# Mutations at a Minibinder Interface with a DUF7683 Domain-Containing Protein

The target was a DUF7683 domain-containing protein from the Rhizobium/Agrobacterium group.

Target sequence: MQKVERYIASFEKTGSRLLIKKVRIPGDDLEYLKTIFAVKDDDPCMYDYYDLTEDLAEKLIERYGFEFSFSEFDYALGAEAV

Starting minibinder sequence: MVIRVKLSDDGKTLTIYPQNVPPDATERNIRSQAKIILKYAKLFEKRNGLPLDIVVEASDPEVAEILRRELEAFLSSQ

The two are predicted to dock like this:
Amino acid sequence: MQKVERYIASFEKTGSRLLIKKVRIPGDDLEYLKTIFAVKDDDPCMYDYYDLTEDLAEKLIERYGFEFSFSEFDYALGAEAV
Amino acid sequence: MVIRVKLSDDGKTLTIYPQNVPPDATERNIRSQAKIILKYAKLFEKRNGLPLDIVVEASDPEVAEILRRELEAFLSSQ
């Protein structure tokens, strides 16, 4: 059985070096995430990367308490095996 | 992250490589992650005037071919 964690990757917009960080999404909320990201049937495990919009970020703040700064970062949701 | 990145000490070479790839991940999943990483790396390059050389490292030959093809397609679209 494969265990997978999902995370928010942040990509710094400006600076002297490309900086990529990730913050783990807690819990096992796959069906919730698939719903708000409108994941299509061709990615049933949600293993693709998905760009984060400000609307999606608002939902993630409400549910998980994340902080976002779209003036400084681009964001995407990803998955990795654990 | 299925597709990870590492940046060289001088900040000029970005290596993309797979790590912790779920065994049931498809070729499309791997390409999707590579595309997003390449997109944001190029946006950073453009925003900051910092040219990046992008290279692939992978020990699994099937994954290496997927990533190499995606990088070639990305560069061709420039």

Every structure and every judgment of binding below was computed; none was measured.

## F44Y and R47M

Both mutations fell on helix 1 of the starting design, the first parent sequence. Phe44 lay against the target's Lys13, Thr14, Gly15, Arg17 and Leu18. Arg47 formed a salt bridge with the target's Asp74, although the like-charged Lys13 was close by. The variant was disfavored by the calculation, so the parent sequence stood. Tyr44 made only slight contact with the target's Ser16 and Arg17, and Met47 had no lasting contact. Methionine is uncharged, so losing the pairing with Asp74 probably contributed.

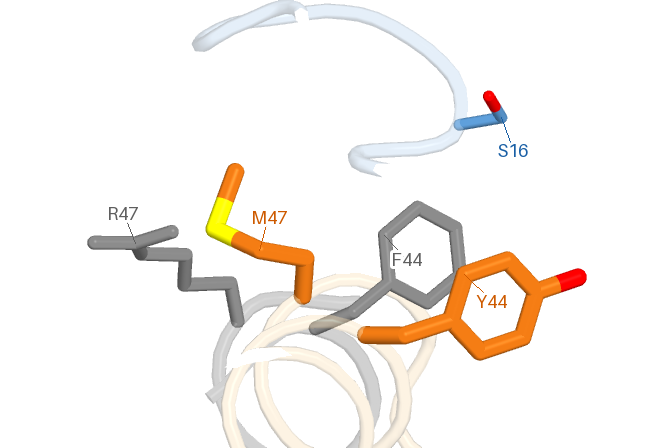
F44Y and R47M with the old side chains in gray, the new ones in orange and the target's Ser16 in blue, the old binder being laid onto the new pose. The close-ups each come from a single predicted structure, whose polar contacts are dashed; the text follows the consensus of the predictions, so the two can differ.

## P23E and Q33S

Pro23, in the loop before helix 1, touched the target's Gln2. Gln33, on helix 1, hydrogen-bonded through its side chain to the backbone of the target's Tyr47 and Ala79 and lay against Tyr49. With both residues replaced, the variant came out ahead in the prediction and became the new parent sequence. Glu23 still touched Gln2 and added a hydrogen bond to it from its own backbone; Ser33 kept only the Tyr49 contact. A polar residue may suit Gln2 better than proline, but the two effects were not separated.

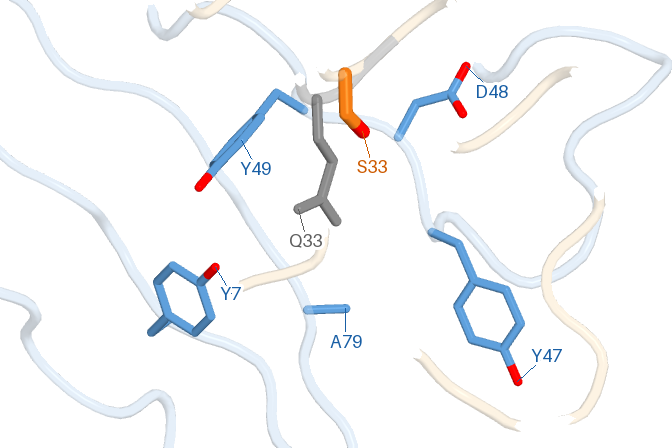
Q33S, with the target's Tyr7, Tyr47, Asp48, Tyr49 and Ala79.

## N20Y and R28H

Asn20, in the loop before helix 1, touched the target's Ala81 and shared a backbone-to-backbone hydrogen bond with it. Arg28, on helix 1, formed salt bridges with the target's Asp42, Asp43 and Asp48. This variant was less likely to bind, by the model, and neither mutation was kept. Tyr20 held the Ala81 contacts and reached Glu80 as well, while His28 kept hydrogen bonds to Asp42 and Asp48 but no salt bridge. Histidine is usually a weaker positive partner than arginine, which may explain the drop.

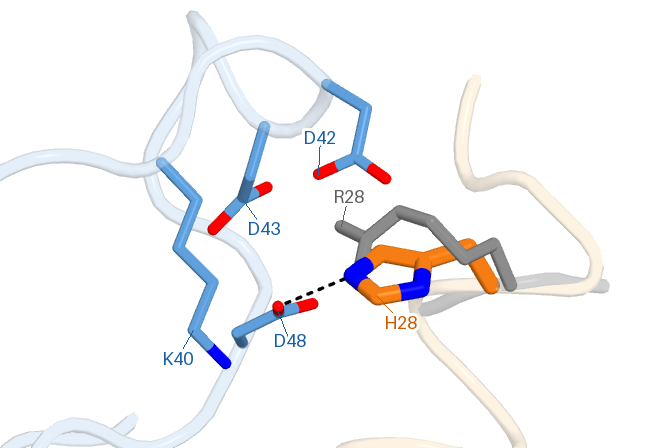
R28H, with the target's Lys40, Asp42, Asp43 and Asp48.

## N29R and R47H

On helix 1, Asn29 hydrogen-bonded to the target's Asp43 and Asp48 and rested on Tyr47. Arg47 still paired with Asp74. The variant's predicted affinity was far lower, and the parent sequence was unchanged. The model reached no trustworthy placement, so the new contacts could not be read. Arginine at position 29 would bring positive charge toward two acids, so simple charge matching does not explain the result.

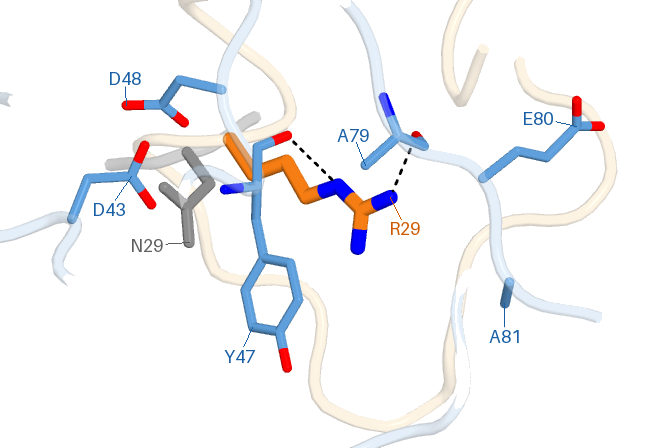
N29R, with the target's Asp43, Tyr47, Asp48, Ala79, Glu80 and Ala81.

## R28N, A41K and F44W

All three sites were on helix 1. Arg28 paired with the target's Asp42, Asp43 and Asp48, Ala41 lightly touched Leu18, and Phe44 covered Thr14, Gly15, Arg17 and Leu18. The calculation strongly disfavored the variant, and none of the mutations was carried forward. Asn28 and Lys41 had no lasting target contact, and Trp44 only grazed Lys13. Neutral asparagine could not replace arginine's charge pairing, a likely part of the loss, though three simultaneous changes leave its main source open.

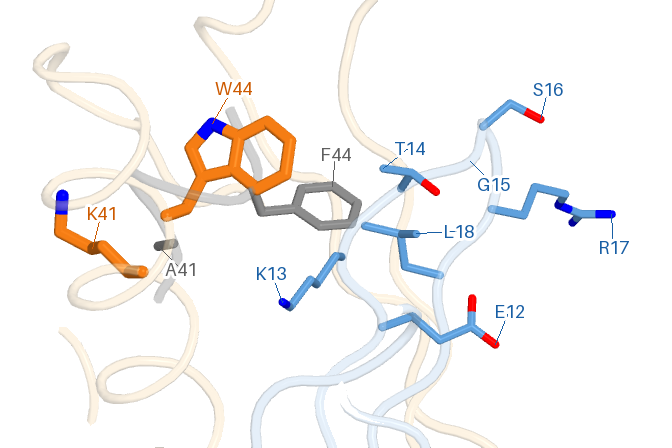
F44W and A41K, with the target's Glu12, Lys13, Thr14, Gly15, Ser16, Arg17 and Leu18.

## R28L and N48A

Arg28 made the same acidic contacts as before. Farther along helix 1, Asn48 touched the target's Thr14 and hydrogen-bonded through its side chain to the backbone of Gly15. The variant was predicted to bind more weakly, so the parent sequence was retained. Leu28 merely brushed Asp42, and Ala48 made no lasting contact. Both replacements were nonpolar and unable to hydrogen-bond through their side chains, which probably suited these polar surroundings poorly.

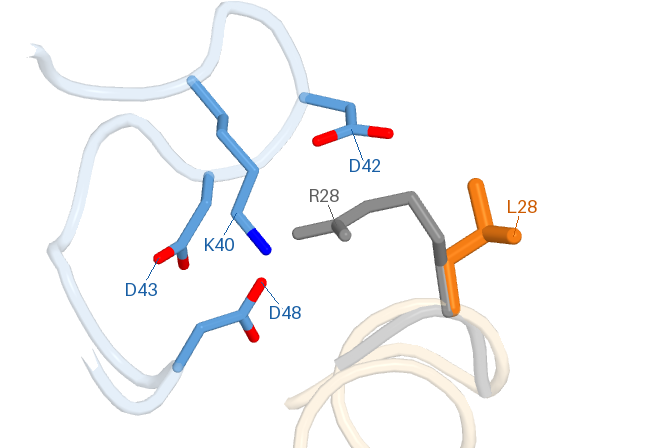
R28L, with the target's Lys40, Asp42, Asp43 and Asp48.

## D24N and R47L

Asp24, in the loop before helix 1, hydrogen-bonded to the target's Tyr47 and rested against it. Arg47, on helix 1, held its salt bridge with Asp74. The variant came out behind in the prediction, and the parent sequence remained in place. Asn24 reproduced both Tyr47 contacts, whereas Leu47 touched only Lys13. The missing charge pair with Asp74 was therefore the more visible difference, and a plausible cause.

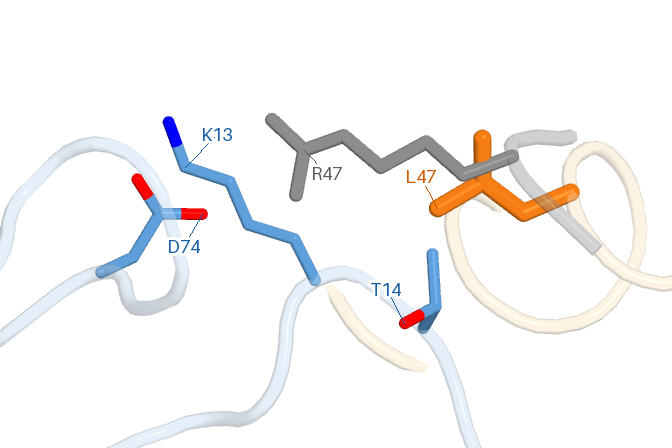
R47L, with the target's Lys13, Thr14 and Asp74.

## I3F, L7V and S32N

On strand 1, Ile3 hydrogen-bonded through its backbone to the target's Tyr49, and Leu7 lightly touched Ser16 and Arg17. On helix 1, Ser32 hydrogen-bonded to Lys40 and Asp48. The variant was more likely to bind, by the model, and all three mutations entered the parent sequence. Phe3 now lay against Tyr49, Val7 sat on Arg17, and Asn32 kept Asp48 but gave up Lys40. An aromatic residue beside Tyr49 was a reasonable match, although the gain cannot be assigned to one mutation.

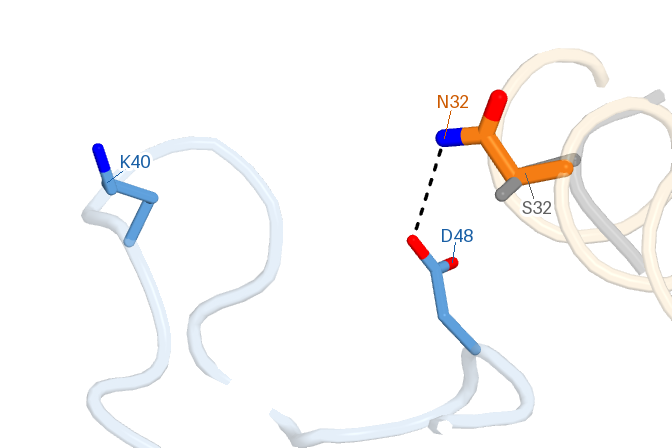
S32N, with the target's Lys40 and Asp48.

## R28Q and Y40F

In this parent sequence, Arg28 paired with the target's Asp42 alone. Tyr40, also on helix 1, covered Phe11 and Asp74 and hydrogen-bonded to Asp51. Predicted affinity was about the same, and the parent sequence was kept. Gln28 only skimmed Asp48, while Phe40 touched Phe11, Asp51, Asp74, Tyr75 and Ala76. Phenylalanine preserved the aromatic ring, and its broader contact may have offset the lost polar ones.

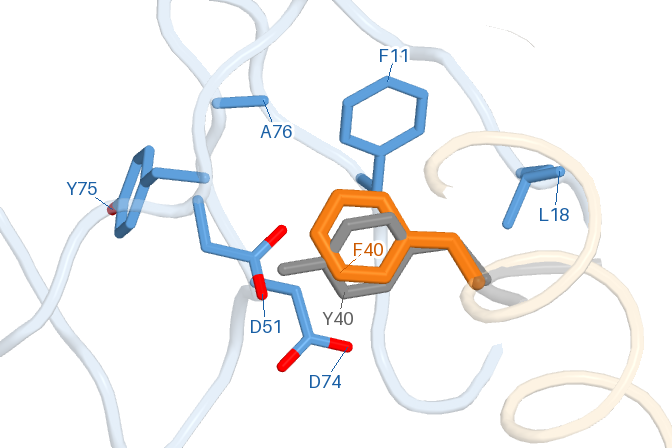
Y40F, with the target's Phe11, Leu18, Asp51, Asp74, Tyr75 and Ala76.

## V21M and K39E

Val21, in the loop before helix 1, lightly touched the target's Gln2 and Ala81. Lys39, on helix 1, formed a salt bridge with Asp51. The variant was predicted to bind much more weakly, leaving the parent sequence as it was. Met21 made the same light contacts, but Glu39 had no lasting one. Reversing the charge opposite Asp51 replaced attraction with likely repulsion, the clearest available explanation.

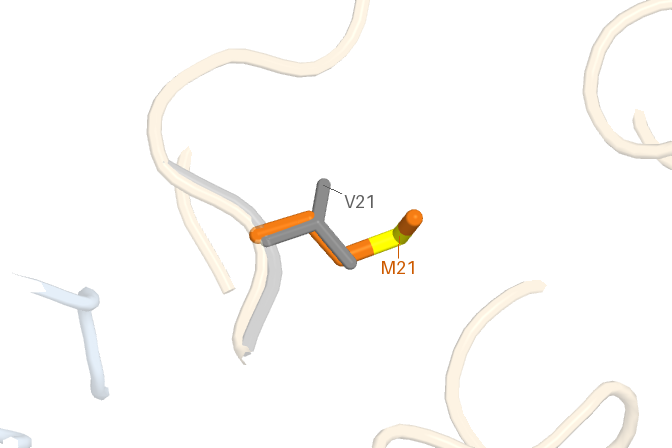
V21M, with no target residue close enough to be drawn.

## N29L and R47K

Asn29 again hydrogen-bonded to the target's Asp43 and Asp48 and rested on Tyr47, and Arg47 again paired with Asp74. By the model, the variant was far less likely to bind, and both original residues stayed. No dependable pose emerged from which to read contacts. Leucine's side chain cannot hydrogen-bond to the two acids, a possible cause; lysine at position 47 at least kept the positive charge.

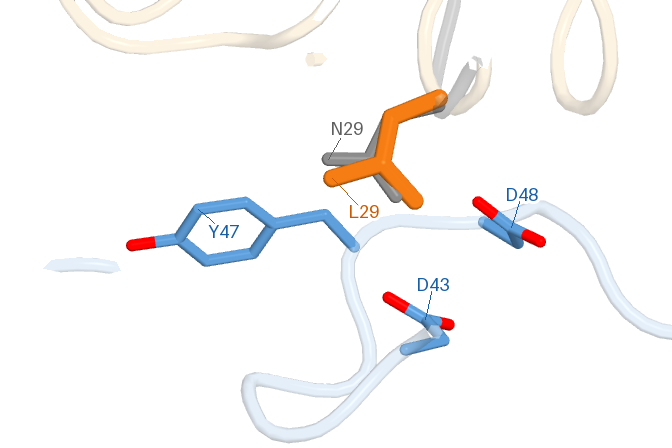
N29L laid onto the earlier design's pose, with the target's Asp43, Tyr47 and Asp48.

## M1D, V21T and A25M

Met1, at the start of the chain, used its backbone to hydrogen-bond to the target's Tyr7, Tyr49 and Ala79. In the loop before helix 1, Val21 lightly touched Gln2 and Ala81, and Ala25 lightly touched Tyr47. The variant fell far behind in the prediction, and none of its mutations was adopted. The model again gave no reliable placement, and the modest earlier contacts do not explain so large a drop.

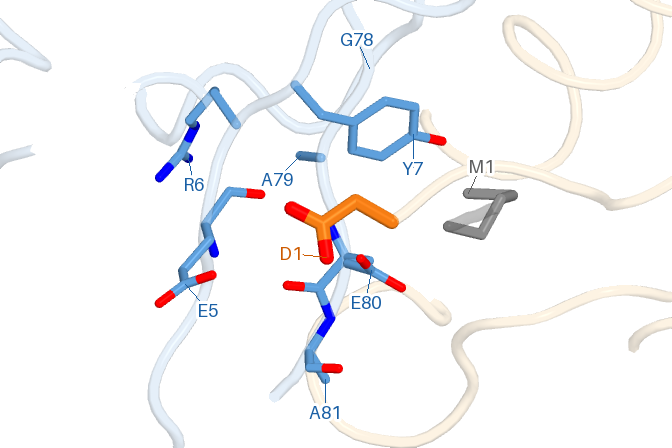
M1D laid onto the earlier design's pose, with the target's Glu5, Arg6, Tyr7, Gly78, Ala79, Glu80 and Ala81.

## V2D, F3I and D24E

On strand 1, Val2 lay against the target's Tyr7 and Lys22, and Phe3 against Tyr49. Asp24, in the loop, hydrogen-bonded to Tyr47. The calculation disfavored this variant by a wide margin, so the parent sequence continued unchanged. Asp2 and Glu24 lacked lasting contacts, and Ile3 touched Ile20 instead of Tyr49. Losing the aromatic contact with Tyr49 may have hurt, but the three mutations cannot be told apart.

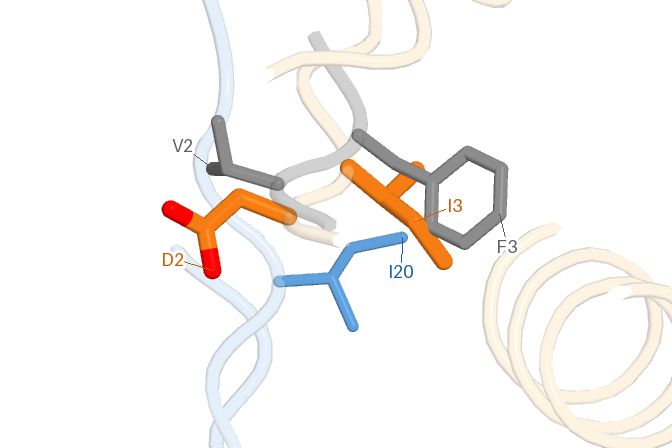
V2D and F3I, the old binder laid onto the new pose, with the target's Ile20.

## N29Q and I36A

Asn29 made its usual hydrogen bonds to the target's Asp43 and Asp48, with Tyr47 alongside. Ile36, farther along helix 1, lay against Tyr49. Predicted affinity was much lower, and the parent sequence held. Gln29 kept Asp43 and Tyr47 but lost Asp48; Ala36 still touched Tyr49. Alanine's smaller side chain offers less nonpolar surface to Tyr49, which may have added to the loss.

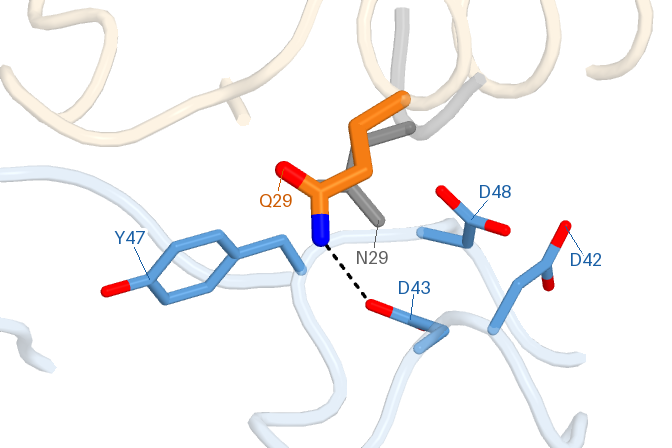
N29Q, with the target's Asp42, Asp43, Tyr47 and Asp48.

## V5L and A41V

Val5, on strand 1, lay against the target's Leu18 and Ile20. Ala41, on helix 1, just reached Leu18. The variant was predicted to bind more tightly, and both mutations joined the parent sequence. Leu5 kept the same two neighbors, and Val41 now rested firmly on Leu18. Larger nonpolar side chains probably filled this greasy area better, though their shares were not separated.

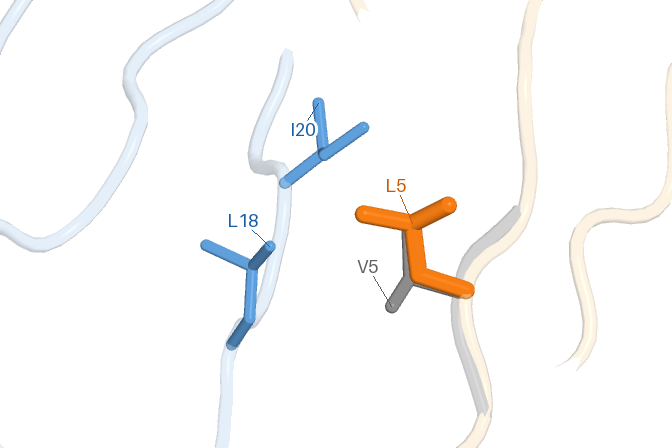
V5L, with the target's Leu18 and Ile20.

## V21A and Y40L

Val21 now lightly touched only the target's Ala81. Tyr40 covered Phe11 and Asp74, hydrogen-bonded to Asp51, and reached the backbone of Tyr75 through its side chain. The model rated the variant far less likely to bind, and neither mutation was retained. With no credible pose, the new contacts were unknown. Leucine could not make tyrosine's hydrogen bonds, but whether that caused the drop was unclear.

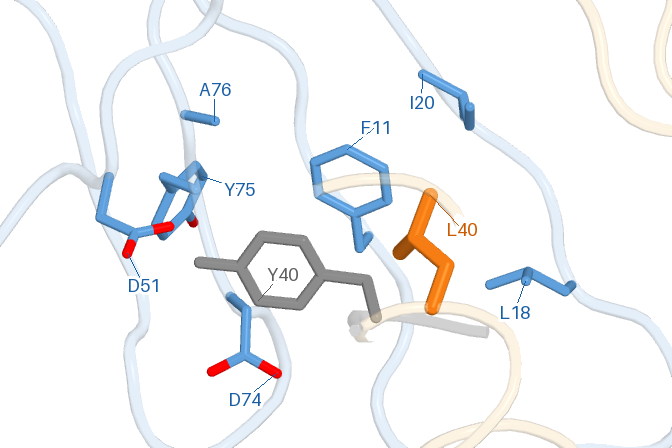
Y40L laid onto the earlier design's pose, with the target's Phe11, Leu18, Ile20, Asp51, Asp74, Tyr75 and Ala76.

## Y40L and L43K

Tyr40 made the contacts just described, while Leu43, also on helix 1, had no lasting one. The calculation put the variant roughly level with the parent sequence, which was kept. Leu40 still covered Phe11 and Asp74 without the hydrogen bonds, and Lys43 formed a salt bridge with Asp74. That new charge pair may have compensated for the lost polar contacts.

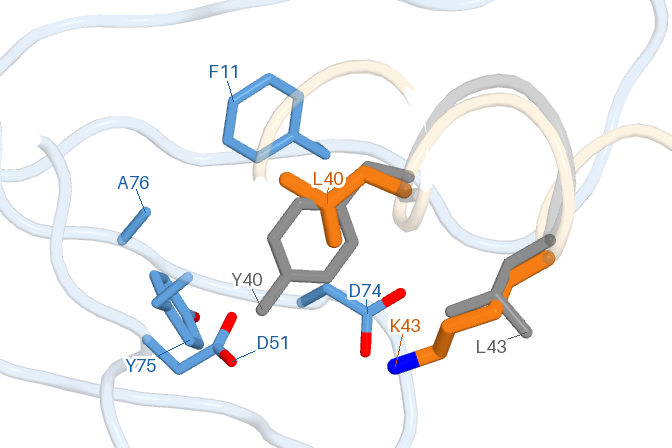
Y40L and L43K, with the target's Phe11, Asp51, Asp74, Tyr75 and Ala76.

## S33V and F44E

Ser33 hydrogen-bonded through its side chain to the backbone of the target's Tyr49. Phe44 covered Lys13, Thr14, Gly15, Arg17 and Leu18. The variant was predicted to bind far more weakly and was not adopted. The binder shifted on the target: Val33 met Asp48, Glu44 only grazed Arg17, and Leu5 lost both Leu18 and Ile20. Replacing a large aromatic residue with a charged one probably sacrificed nonpolar contact, even with positive Arg17 nearby.

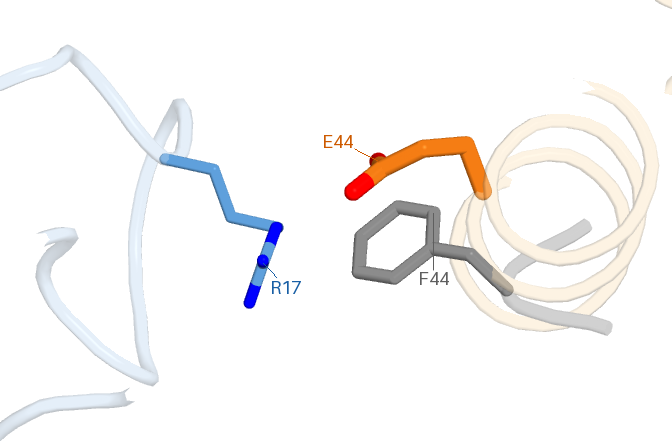
F44E, the old binder laid onto the new pose, with the target's Arg17.

## Final sequence

The best design overall was the parent sequence carrying P23E, Q33S, I3F, L7V, S32N, V5L and A41V. It was predicted to bind far more tightly than the starting design.

Final minibinder sequence: MVFRLKVSDDGKTLTIYPQNVPEDATERNIRNSAKIILKYVKLFEKRNGLPLDIVVEASDPEVAEILRRELEAFLSSQ

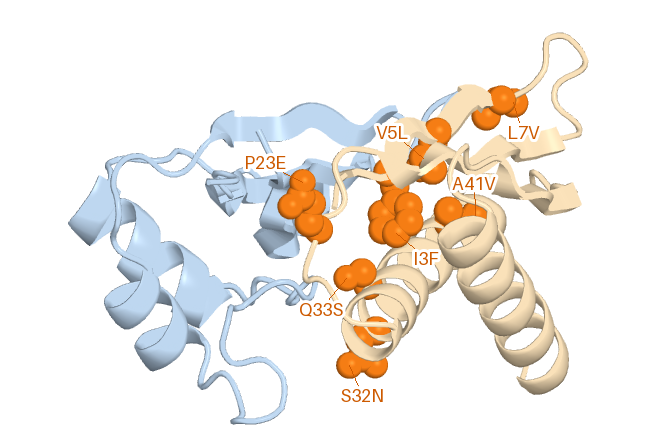
The whole final complex, with the target in pale blue, the binder in pale orange and the side chains that differ from the start as orange spheres.

## What this target wanted from a binder

The predictions favored a helix 1 that met the target's acids with positive or hydrogen-bonding side chains. Lys39 faced Asp51, and the variant that reversed its charge fell sharply. Arg47 faced Asp74; methionine, histidine, leucine and lysine there all appeared in lower-ranked variants, so positive charge alone may not suffice. Asn29 served Asp43 and Asp48, and arginine, leucine and glutamine each coincided with a large loss. Arg28 looked useful but not essential, since glutamine came out level alongside Y40F. Partner mutations cloud all these readings.

Nonpolar contact mattered as well. Phe44 was the favored residue against the stretch from Lys13 to Leu18, where tyrosine, tryptophan and glutamate all accompanied losses. Leu5 and Val41 suited Leu18, and Phe3 suited Tyr49. Position 40 was more tolerant: phenylalanine and leucine could each hold level, although leucine also appeared in a failed variant.

The predictions advised against acidic side chains at positions 39 and 44, and against losing Arg47's pairing with Asp74. They also favored leaving Val21 alone: methionine, threonine and alanine there all appeared in steeply lower-ranked variants, for reasons its light contacts do not reveal.